A tryptophan on a helix is the most distinctive residue of this site on the DUF86 domain-containing protein from Cruoricaptor ignavus. The binder is a nanobody, with residues numbered sequentially along each chain rather than by an antibody scheme. Every structure and binding outcome described here is a computational prediction, not a measurement.

Target sequence: MKPEDEARLQHILDSADKILEIYSEVDFRKFSEDWRSQDLMIRHFEIIGEAAKHLSEELRNEYDDVEWRAVMGMRNLLIHQYFEVDVATVWNTVSWDLKPFKQKIEGILAKENKA

Starting nanobody: QVQLQESGGGLVQPGGSLRLSCAASGTDAGEDVAGWYRQAPGKERELVASIYDDDSTIYAESVEGRFTISRDNVKNTLYLQMNSLKPEDTAMYYCRDGESDSWGQGTQVTVSS

The two are predicted to dock like this:
Amino acid sequence: MKPEDEARLQHILDSADKILEIYSEVDFRKFSEDWRSQDLMIRHFEIIGEAAKHLSEELRNEYDDVEWRAVMGMRNLLIHQYFEVDVATVWNTVSWDLKPFKQKIEGILAKENKA
Amino acid sequence: QVQLQESGGGLVQPGGSLRLSCAASGTDAGEDVAGWYRQAPGKERELVASIYDDDSTIYAESVEGRFTISRDNVKNTLYLQMNSLKPEDTAMYYCRDGESDSWGQGTQVTVSS
Repeated sequence: MKPEDEARLQHILDSADKILEIYSEVDFRKFSEDWRSQDLMIRHFEIIGEAAKHLSEELRNEYDDVEWRAVMGMRNLLIHQYFEVDVATVWNTVSWDLKPFKQKIEGILAKENKA
Repeated sequence: QVQLQESGGGLVQPGGSLRLSCAASGTDAGEDVAGWYRQAPGKERELVASIYDDDSTIYAESVEGRFTISRDNVKNTLYLQMNSLKPEDTAMYYCRDGESDSWGQGTQVTVSS
């Protein structure tokens, strides 16, 4: 695995962990009222999407069980519609999708480090 | 560990109603979020409804106003009341528990004239 791909996978994990930390500190009702928590989650989703864009195509093709296009498009939640944030979509993405995604990224790093 | 069992699916005419149930069992049946997904033939699974531990609910746009998610924490049972059913609602319906990331086996809902 290329060193730059390994570094970007680690950046993805670090940002996923920060999102999960915020998620553990609030419930949906509080999150809906707290622009600071919303901005922090969105920023880390943006970091994840940018890191995924810069992974090699070779890595993305090898691990195609990850929905890379969905991941790379994650940042569009922040800016796309005149700064309108779909708070429900952000919250559902964390609740249902982020942990399975994180596990897949950890699996990539574990598999590549055994080689 | 959570095991999930869906029931209540069946064949119904357009405009009809069904109530799906999802019984949860196991030592980790604590919940941040629970919900229903569905999968039509040849399509990806899609989230239909979520319910959170503060009783907040979130619905897919295509079902809002027609479907109601609820739960009974004493029975560890999740419900989906489906009213005004349309042929487009035909799918296998799955419940999911986000704390354990567990899926049920699915229950078929078929809406046809």

That tryptophan, the target's Trp96, initially meets the binder's Val33 in CDR1, Tyr37 in the framework and Arg96 in CDR3. CDR2 covers the target's Phe28, Arg29, Ala88, Trp91 and Asn92. Each candidate is made from the incumbent, the best design so far, and compared with it.

What do D28N, T57E, I58T and S100D do together? The candidate is predicted to bind more tightly and becomes the incumbent. In CDR2, Thr58 keeps isoleucine's contacts with the target's Phe28 and Ala88, while Asp100 in CDR3 grazes the target's Trp96. Binder positions 28 and 57 make no lasting contact. The unchanged binder Asp54 gains a hydrogen bond to the Phe28 backbone, which may help, but no single substitution can be credited.

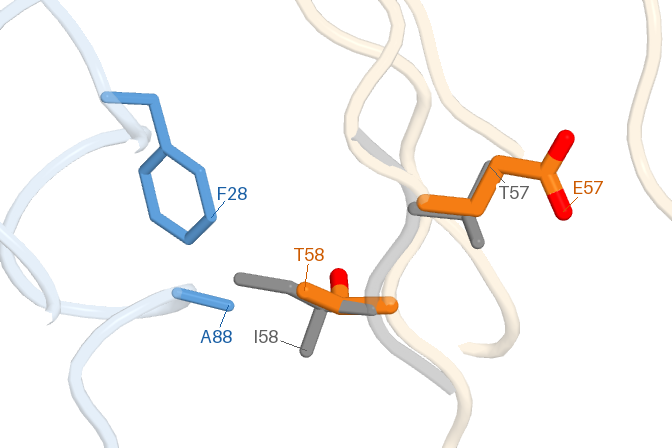
I58T and T57E near the target's Phe28 and Ala88, with the old binder laid onto the new pose, old side chains gray, new ones orange and target residues blue. Throughout, dashed lines are the polar contacts of just the one model drawn; the text follows the consensus of the predictions, so the two can differ.

What about G98S in CDR3? It is computed to be unfavorable. Serine, like glycine, only brushes the target's Trp96, and the binder's Val33 even gains contact with the target's Ser95. The contacts do not explain the decline.

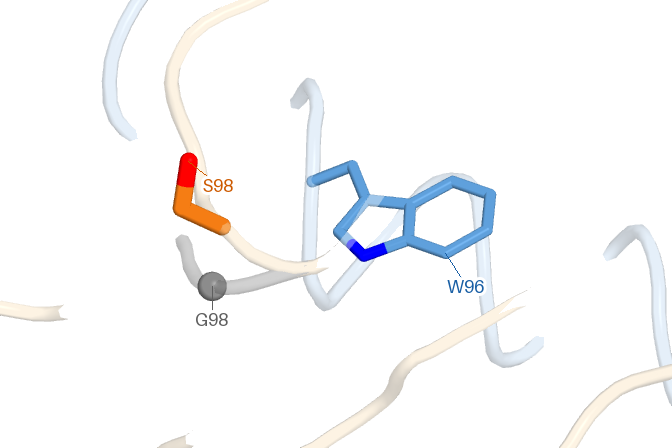
G98S beside the target's Trp96.

How do D32N, G35F, R96Y and D100I fare? By the model, this candidate is far less likely to bind, and it has no reliable placement. The binder's Arg96 lay against the target's Trp96 and formed a salt bridge with its Asp97, which tyrosine cannot do. Phenylalanine also adds bulk near that tryptophan. Either could contribute.

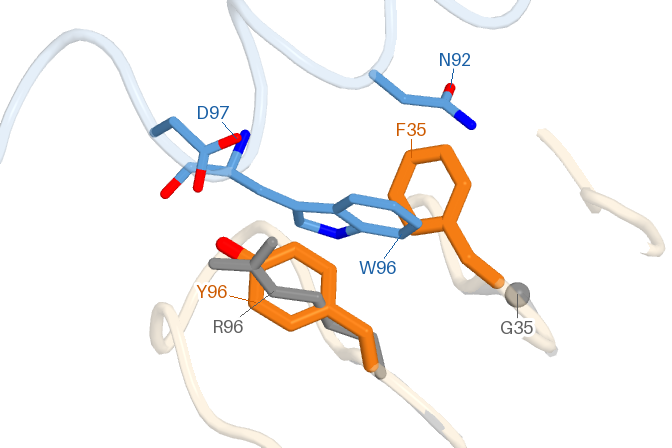
R96Y and G35F laid onto the earlier pose, near the target's Asn92, Trp96 and Asp97.

What follows from Y52R, S56Y, T58M and G98F? Predicted binding is much weaker, and the complex becomes uncertain. The three original CDR2 residues all touched the target's Phe28, with Tyr52 also reaching its Trp91 and Asn92. Replacing that ring with a charge while enlarging its neighbors may spoil the fit.

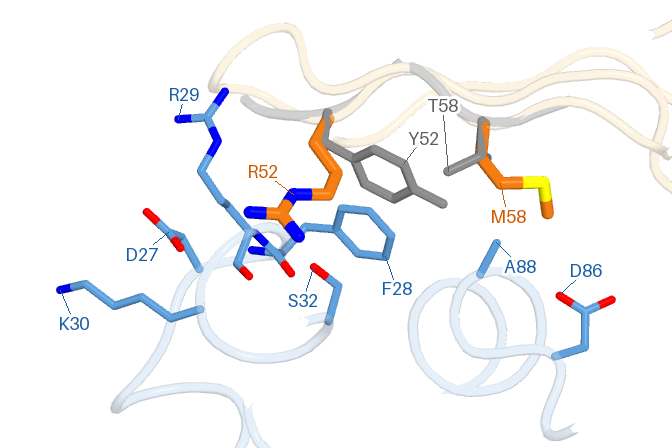
Y52R and T58M laid onto the earlier pose, near the target's Phe28, Arg29 and Ala88.

How does the set V33T, Y52T, D54E and R96Y compare? It is computed to be strongly unfavorable, with no dependable pose. The binder loses a nonpolar valine and an arginine beside the target's Trp96, and a ring beside its Phe28 and Trp91. Lengthening the binder's Asp54 may also disturb its bonds to the target backbone.

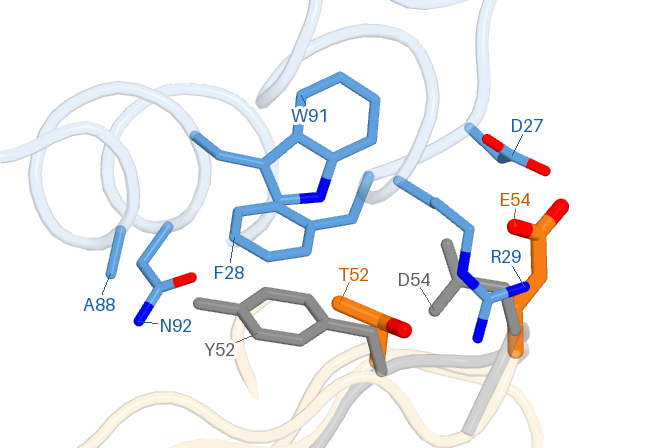
D54E and Y52T laid onto the earlier pose, near the target's Phe28, Arg29, Trp91 and Asn92.

And D54A, D55H, G98R and D101K? The model finds binding far less likely and settles on no arrangement. Of the binder residues replaced, only Asp54 was closely engaged, hydrogen bonding to the backbone of the target's Phe28 and Arg29. Losing its carboxylate is one plausible cause, and the added positive charge in CDR3 is another.

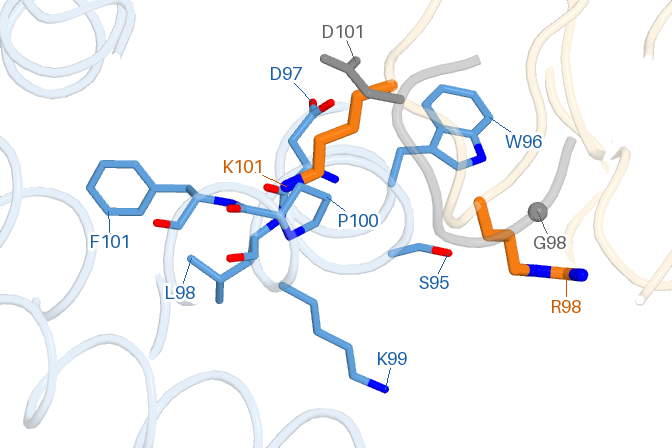
G98R and D101K laid onto the earlier pose, near the target's Trp96, Asp97, Lys99 and Pro100.

What does D55G do by itself? Tighter binding is predicted, and it joins the incumbent. This CDR2 aspartate only skimmed the target's Arg29, and glycine makes no stable contact. The binder's Asp32 gains a hydrogen bond to the target's Trp91. Glycine may ease the CDR2 turn, an indirect benefit.

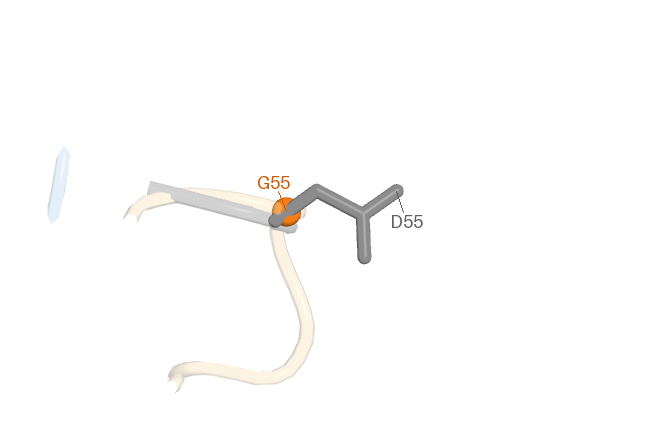
D55G, with no target residue close enough to draw.

Where do V33P, S56A, T58S and E99D lead? To much weaker predicted binding, although a pose survives. Pro33 retains valine's contacts and adds the target's Ser95, while Ala56 and Ser58 still meet its Phe28. The shorter Asp99, however, loses glutamate's salt bridge to the target's Lys99, and the binder's Asp32 loses its hydrogen bonds to the target's Tyr23 and Trp91. These polar losses may contribute.

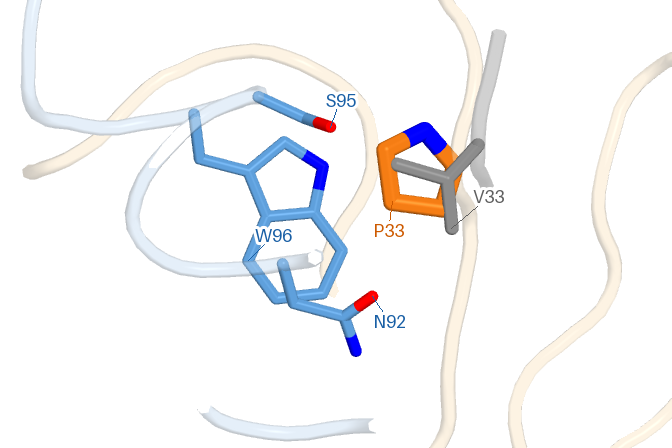
V33P beside the target's Asn92, Ser95 and Trp96.

What is the effect of D32Y with S50G? The pair is computed to be highly unfavorable and cannot be positioned with confidence. A bulky ring replaces the CDR1 aspartate bonded to the target's Tyr23 and Trp91, while CDR2 loses the hydroxyl bonded to its Asn92. The two effects cannot be separated.

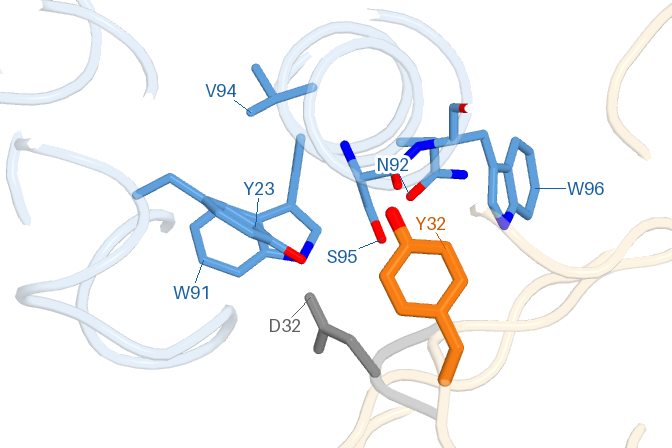
D32Y laid onto the earlier pose, near the target's Tyr23, Trp91 and Ser95.

How about Y52D with S56A? Binding is far less likely, by the model, and no clear pose emerges. The binder's Tyr52 rested against the target's Phe28, Trp91 and Asn92. A short, charged aspartate is probably a poor partner for those aromatic rings, though S56A, also beside Phe28, may share the blame.

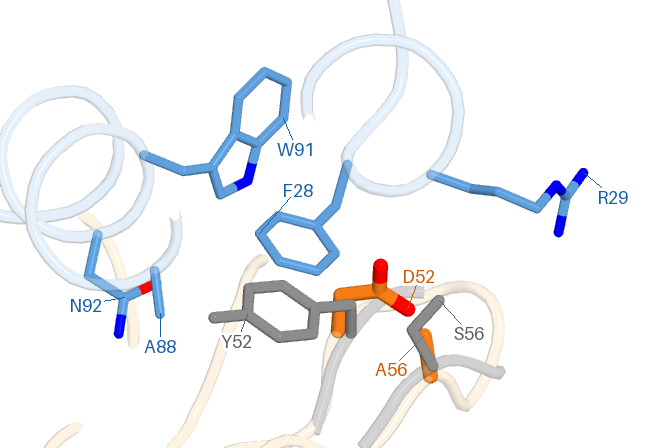
Y52D and S56A laid onto the earlier pose, near the target's Phe28, Trp91 and Asn92.

What comes of D32E in CDR1? It is predicted to bind more weakly. Aspartate hydrogen bonded to the target's Tyr23 and Trp91, whereas glutamate only grazes Tyr23 and Ser95. The charge is the same, so the extra length seems to be the problem.

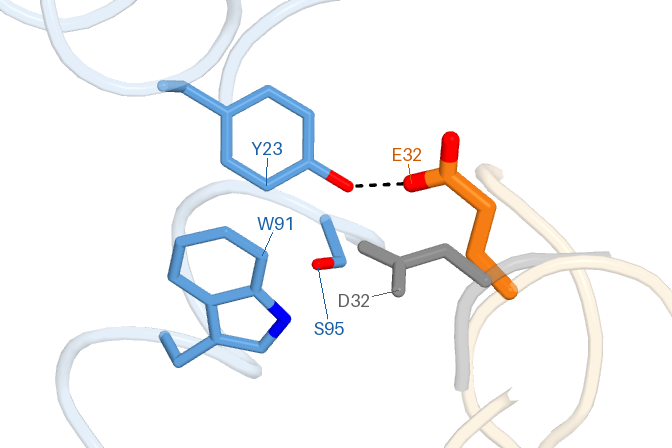
D32E beside the target's Tyr23, Trp91 and Ser95.

What happens with G35K, S56L, E99A and D100G? Computed binding weakens sharply, leaving the placement unresolved. Alanine gives up the salt bridge to the target's Lys99, lysine puts a long charged chain near its Trp96, and leucine adds bulk by its Phe28. Any of these could matter.

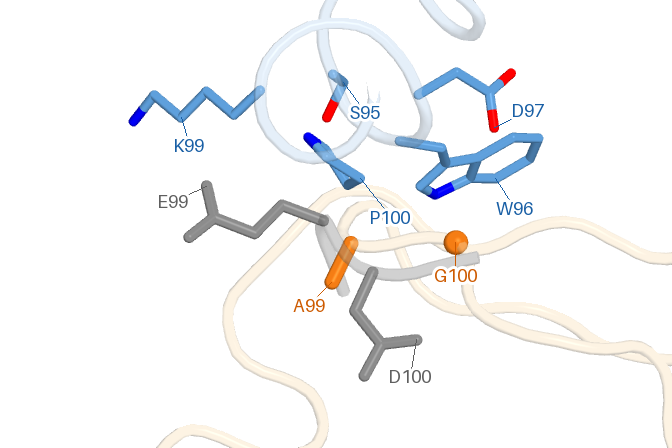
E99A and D100G laid onto the earlier pose, near the target's Trp96, Lys99 and Pro100.

What does D54A do when paired with G98Y? The result is computed to be very unfavorable, without a trustworthy pose. Alanine relieves the like-charge pairing with the target's Asp27, but has no side-chain oxygens for the backbone of its Phe28 and Arg29. Tyrosine might also crowd the target's Trp96, so the cause stays open.

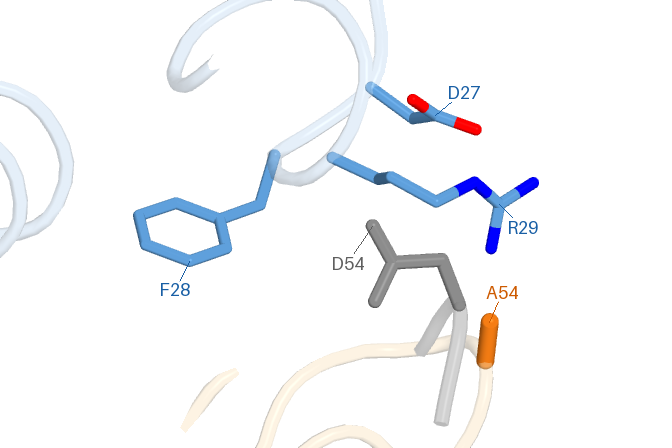
D54A laid onto the earlier pose, near the target's Asp27, Phe28 and Arg29.

How does V33G alone fare? The model rates it far less likely to bind and cannot place it reliably. This CDR1 valine touched the target's Asn92 and Trp96, and its backbone hydrogen bonded to the latter. Glycine keeps the backbone, which suggests that the nonpolar side chain, or the rigidity it lends, is needed.

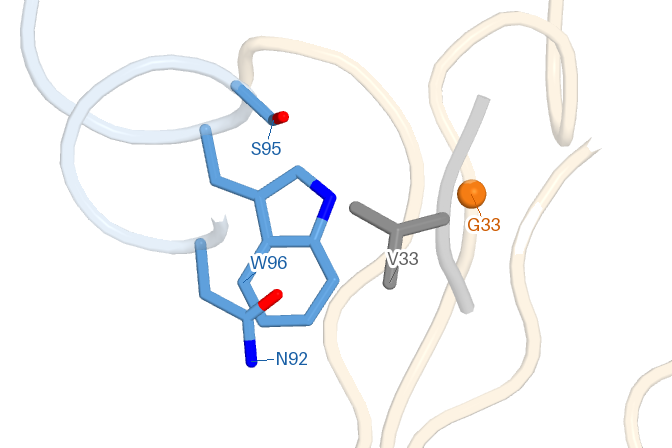
V33G beside the target's Asn92, Ser95 and Trp96.

And S50N alone? Much weaker binding is predicted, with the pose in doubt. This CDR2 serine hydrogen bonded to the target's Asn92. Asparagine can form such bonds too, so its greater size or different geometry probably fits badly here.

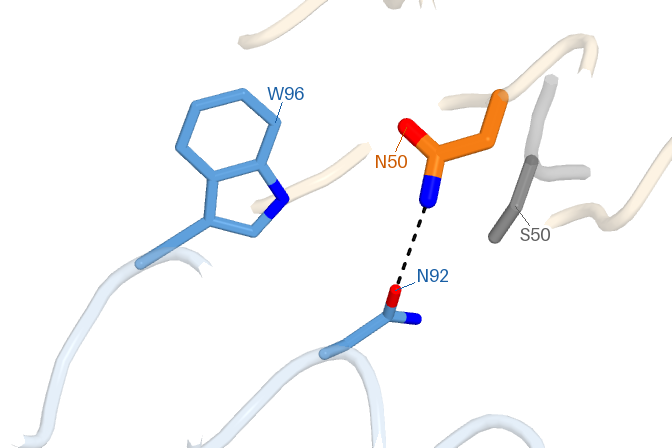
S50N beside the target's Asn92 and Trp96.

What do G30F and E31K bring to CDR1? They are computed to be favorable and enter the incumbent. Neither position holds a target contact, before or after. Elsewhere, the binder's Ser50 gains a hydrogen bond to the target's Trp96, Val33 reaches the target's Ser95, and framework Leu47 meets its Asn92. The Asp32 bond to Trp91 and the Val33 backbone bond to Trp96 disappear. The loop may be reseating the interface indirectly.

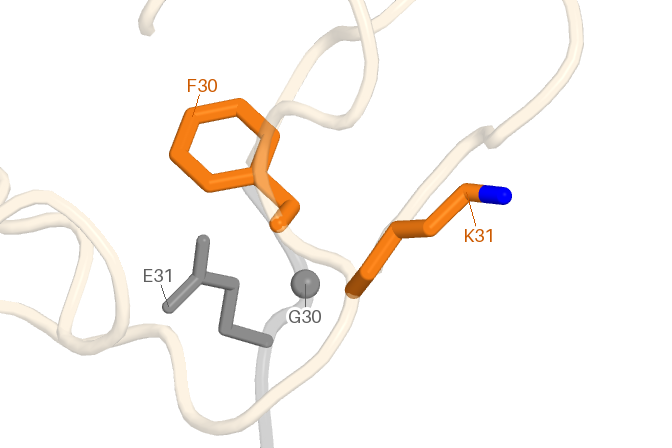
G30F and E31K, with no target residue close enough to draw.

How do S50E, D53P, D54S and D101E compare? This candidate is predicted to bind far more weakly and yields no convincing complex. The binder's Ser50 linked the target's Asn92 and Trp96, and its Asp54 had added a salt bridge with the target's Arg29. Both are replaced, and proline may also distort CDR2.

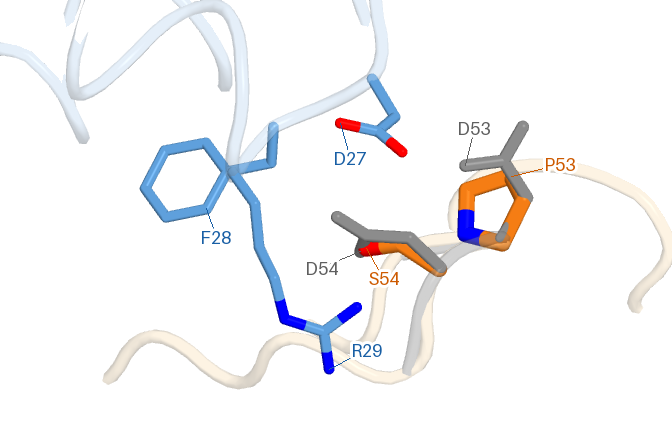
D54S and D53P laid onto the earlier pose, near the target's Asp27, Phe28 and Arg29.

What results from A29V, Y52F, D53K and D97N? The candidate is more likely to bind, by the model, and takes over as incumbent. Phe52 touches the target's Phe28, Trp91 and Asn92 without tyrosine's hydrogen bond to Asn92, which the binder's Thr58 now bonds instead. Lys53 makes no persistent contact but removes a negative charge near the target's Asp27. The binder's Val29 stays clear, its Asn97 still brushes Trp96, and its Asp32 loses the bond to Tyr23. Credit cannot be divided among the four.

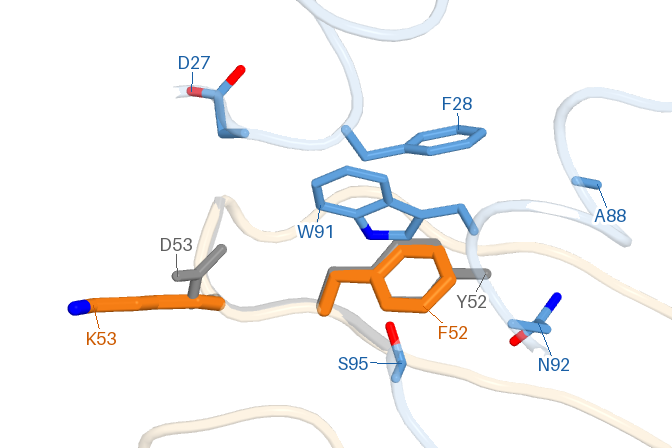
Y52F and D53K near the target's Asp27, Phe28, Trp91 and Asn92.

What does G35D do in CDR1? It is computed to be severely unfavorable, and the pose is no longer credible. Glycine sat just within reach of the target's Trp96. Phenylalanine and lysine here also appeared in much poorer candidates, suggesting little room for a side chain.

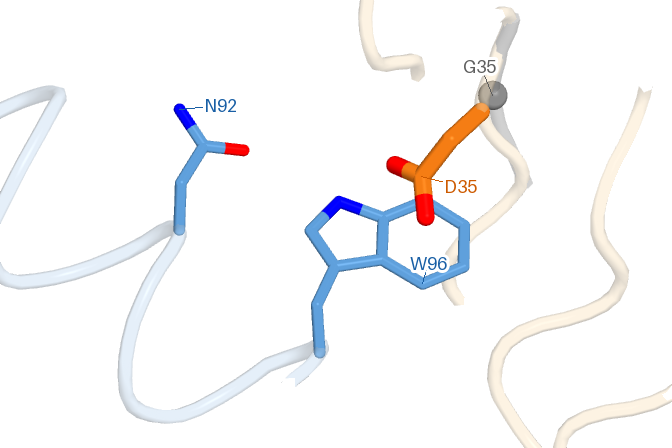
G35D laid onto the earlier pose, near the target's Asn92 and Trp96.

The best design overall carries D28N, A29V, G30F, E31K, Y52F, D53K, D55G, T57E, I58T, D97N and S100D. It is predicted to bind far more tightly than the starting nanobody, with a confidently modelled interface.

Final sequence: QVQLQESGGGLVQPGGSLRLSCAASGTNVFKDVAGWYRQAPGKERELVASIFKDGSETYAESVEGRFTISRDNVKNTLYLQMNSLKPEDTAMYYCRNGEDDSWGQGTQVTVSS

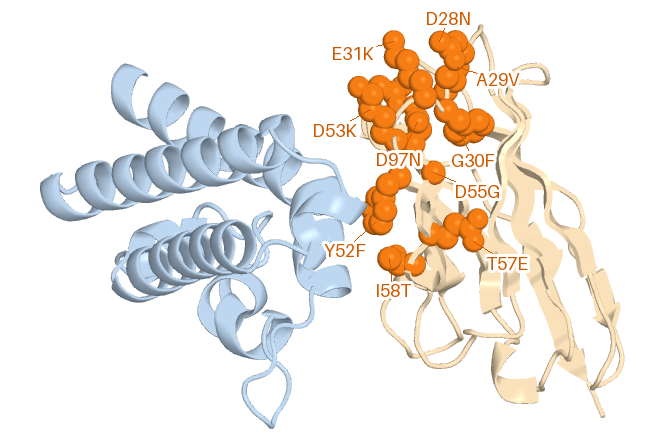
The final complex, target pale blue and binder pale orange, with side chains that differ from the start as orange spheres.

So what does this target want? The predictions favor enclosing its Trp96 with the binder's nonpolar Val33, Tyr37 and Leu47, plus Arg96, which also pairs with the target's Asp97. They favor a small hydroxyl at binder position 50 to bond with the target's Asn92 and Trp96, and an aromatic ring at 52, with or without a hydroxyl, against its Phe28 and Trp91. Compact Ser56 and Thr58 complete the cover of Phe28, while the binder's Asp54 holds the target's Phe28 and Arg29 backbone and pairs with Arg29, despite the nearby Asp27. The evidence for binder positions 52, 54, 56, 58 and 96 comes only from combined substitutions.

The predictions also favor glycine at binder positions 35, 55 and 98, and argue against lengthening Asp32, stripping Val33 or enlarging Ser50. Loop positions at the edge of the interface appear to offer the most room for change.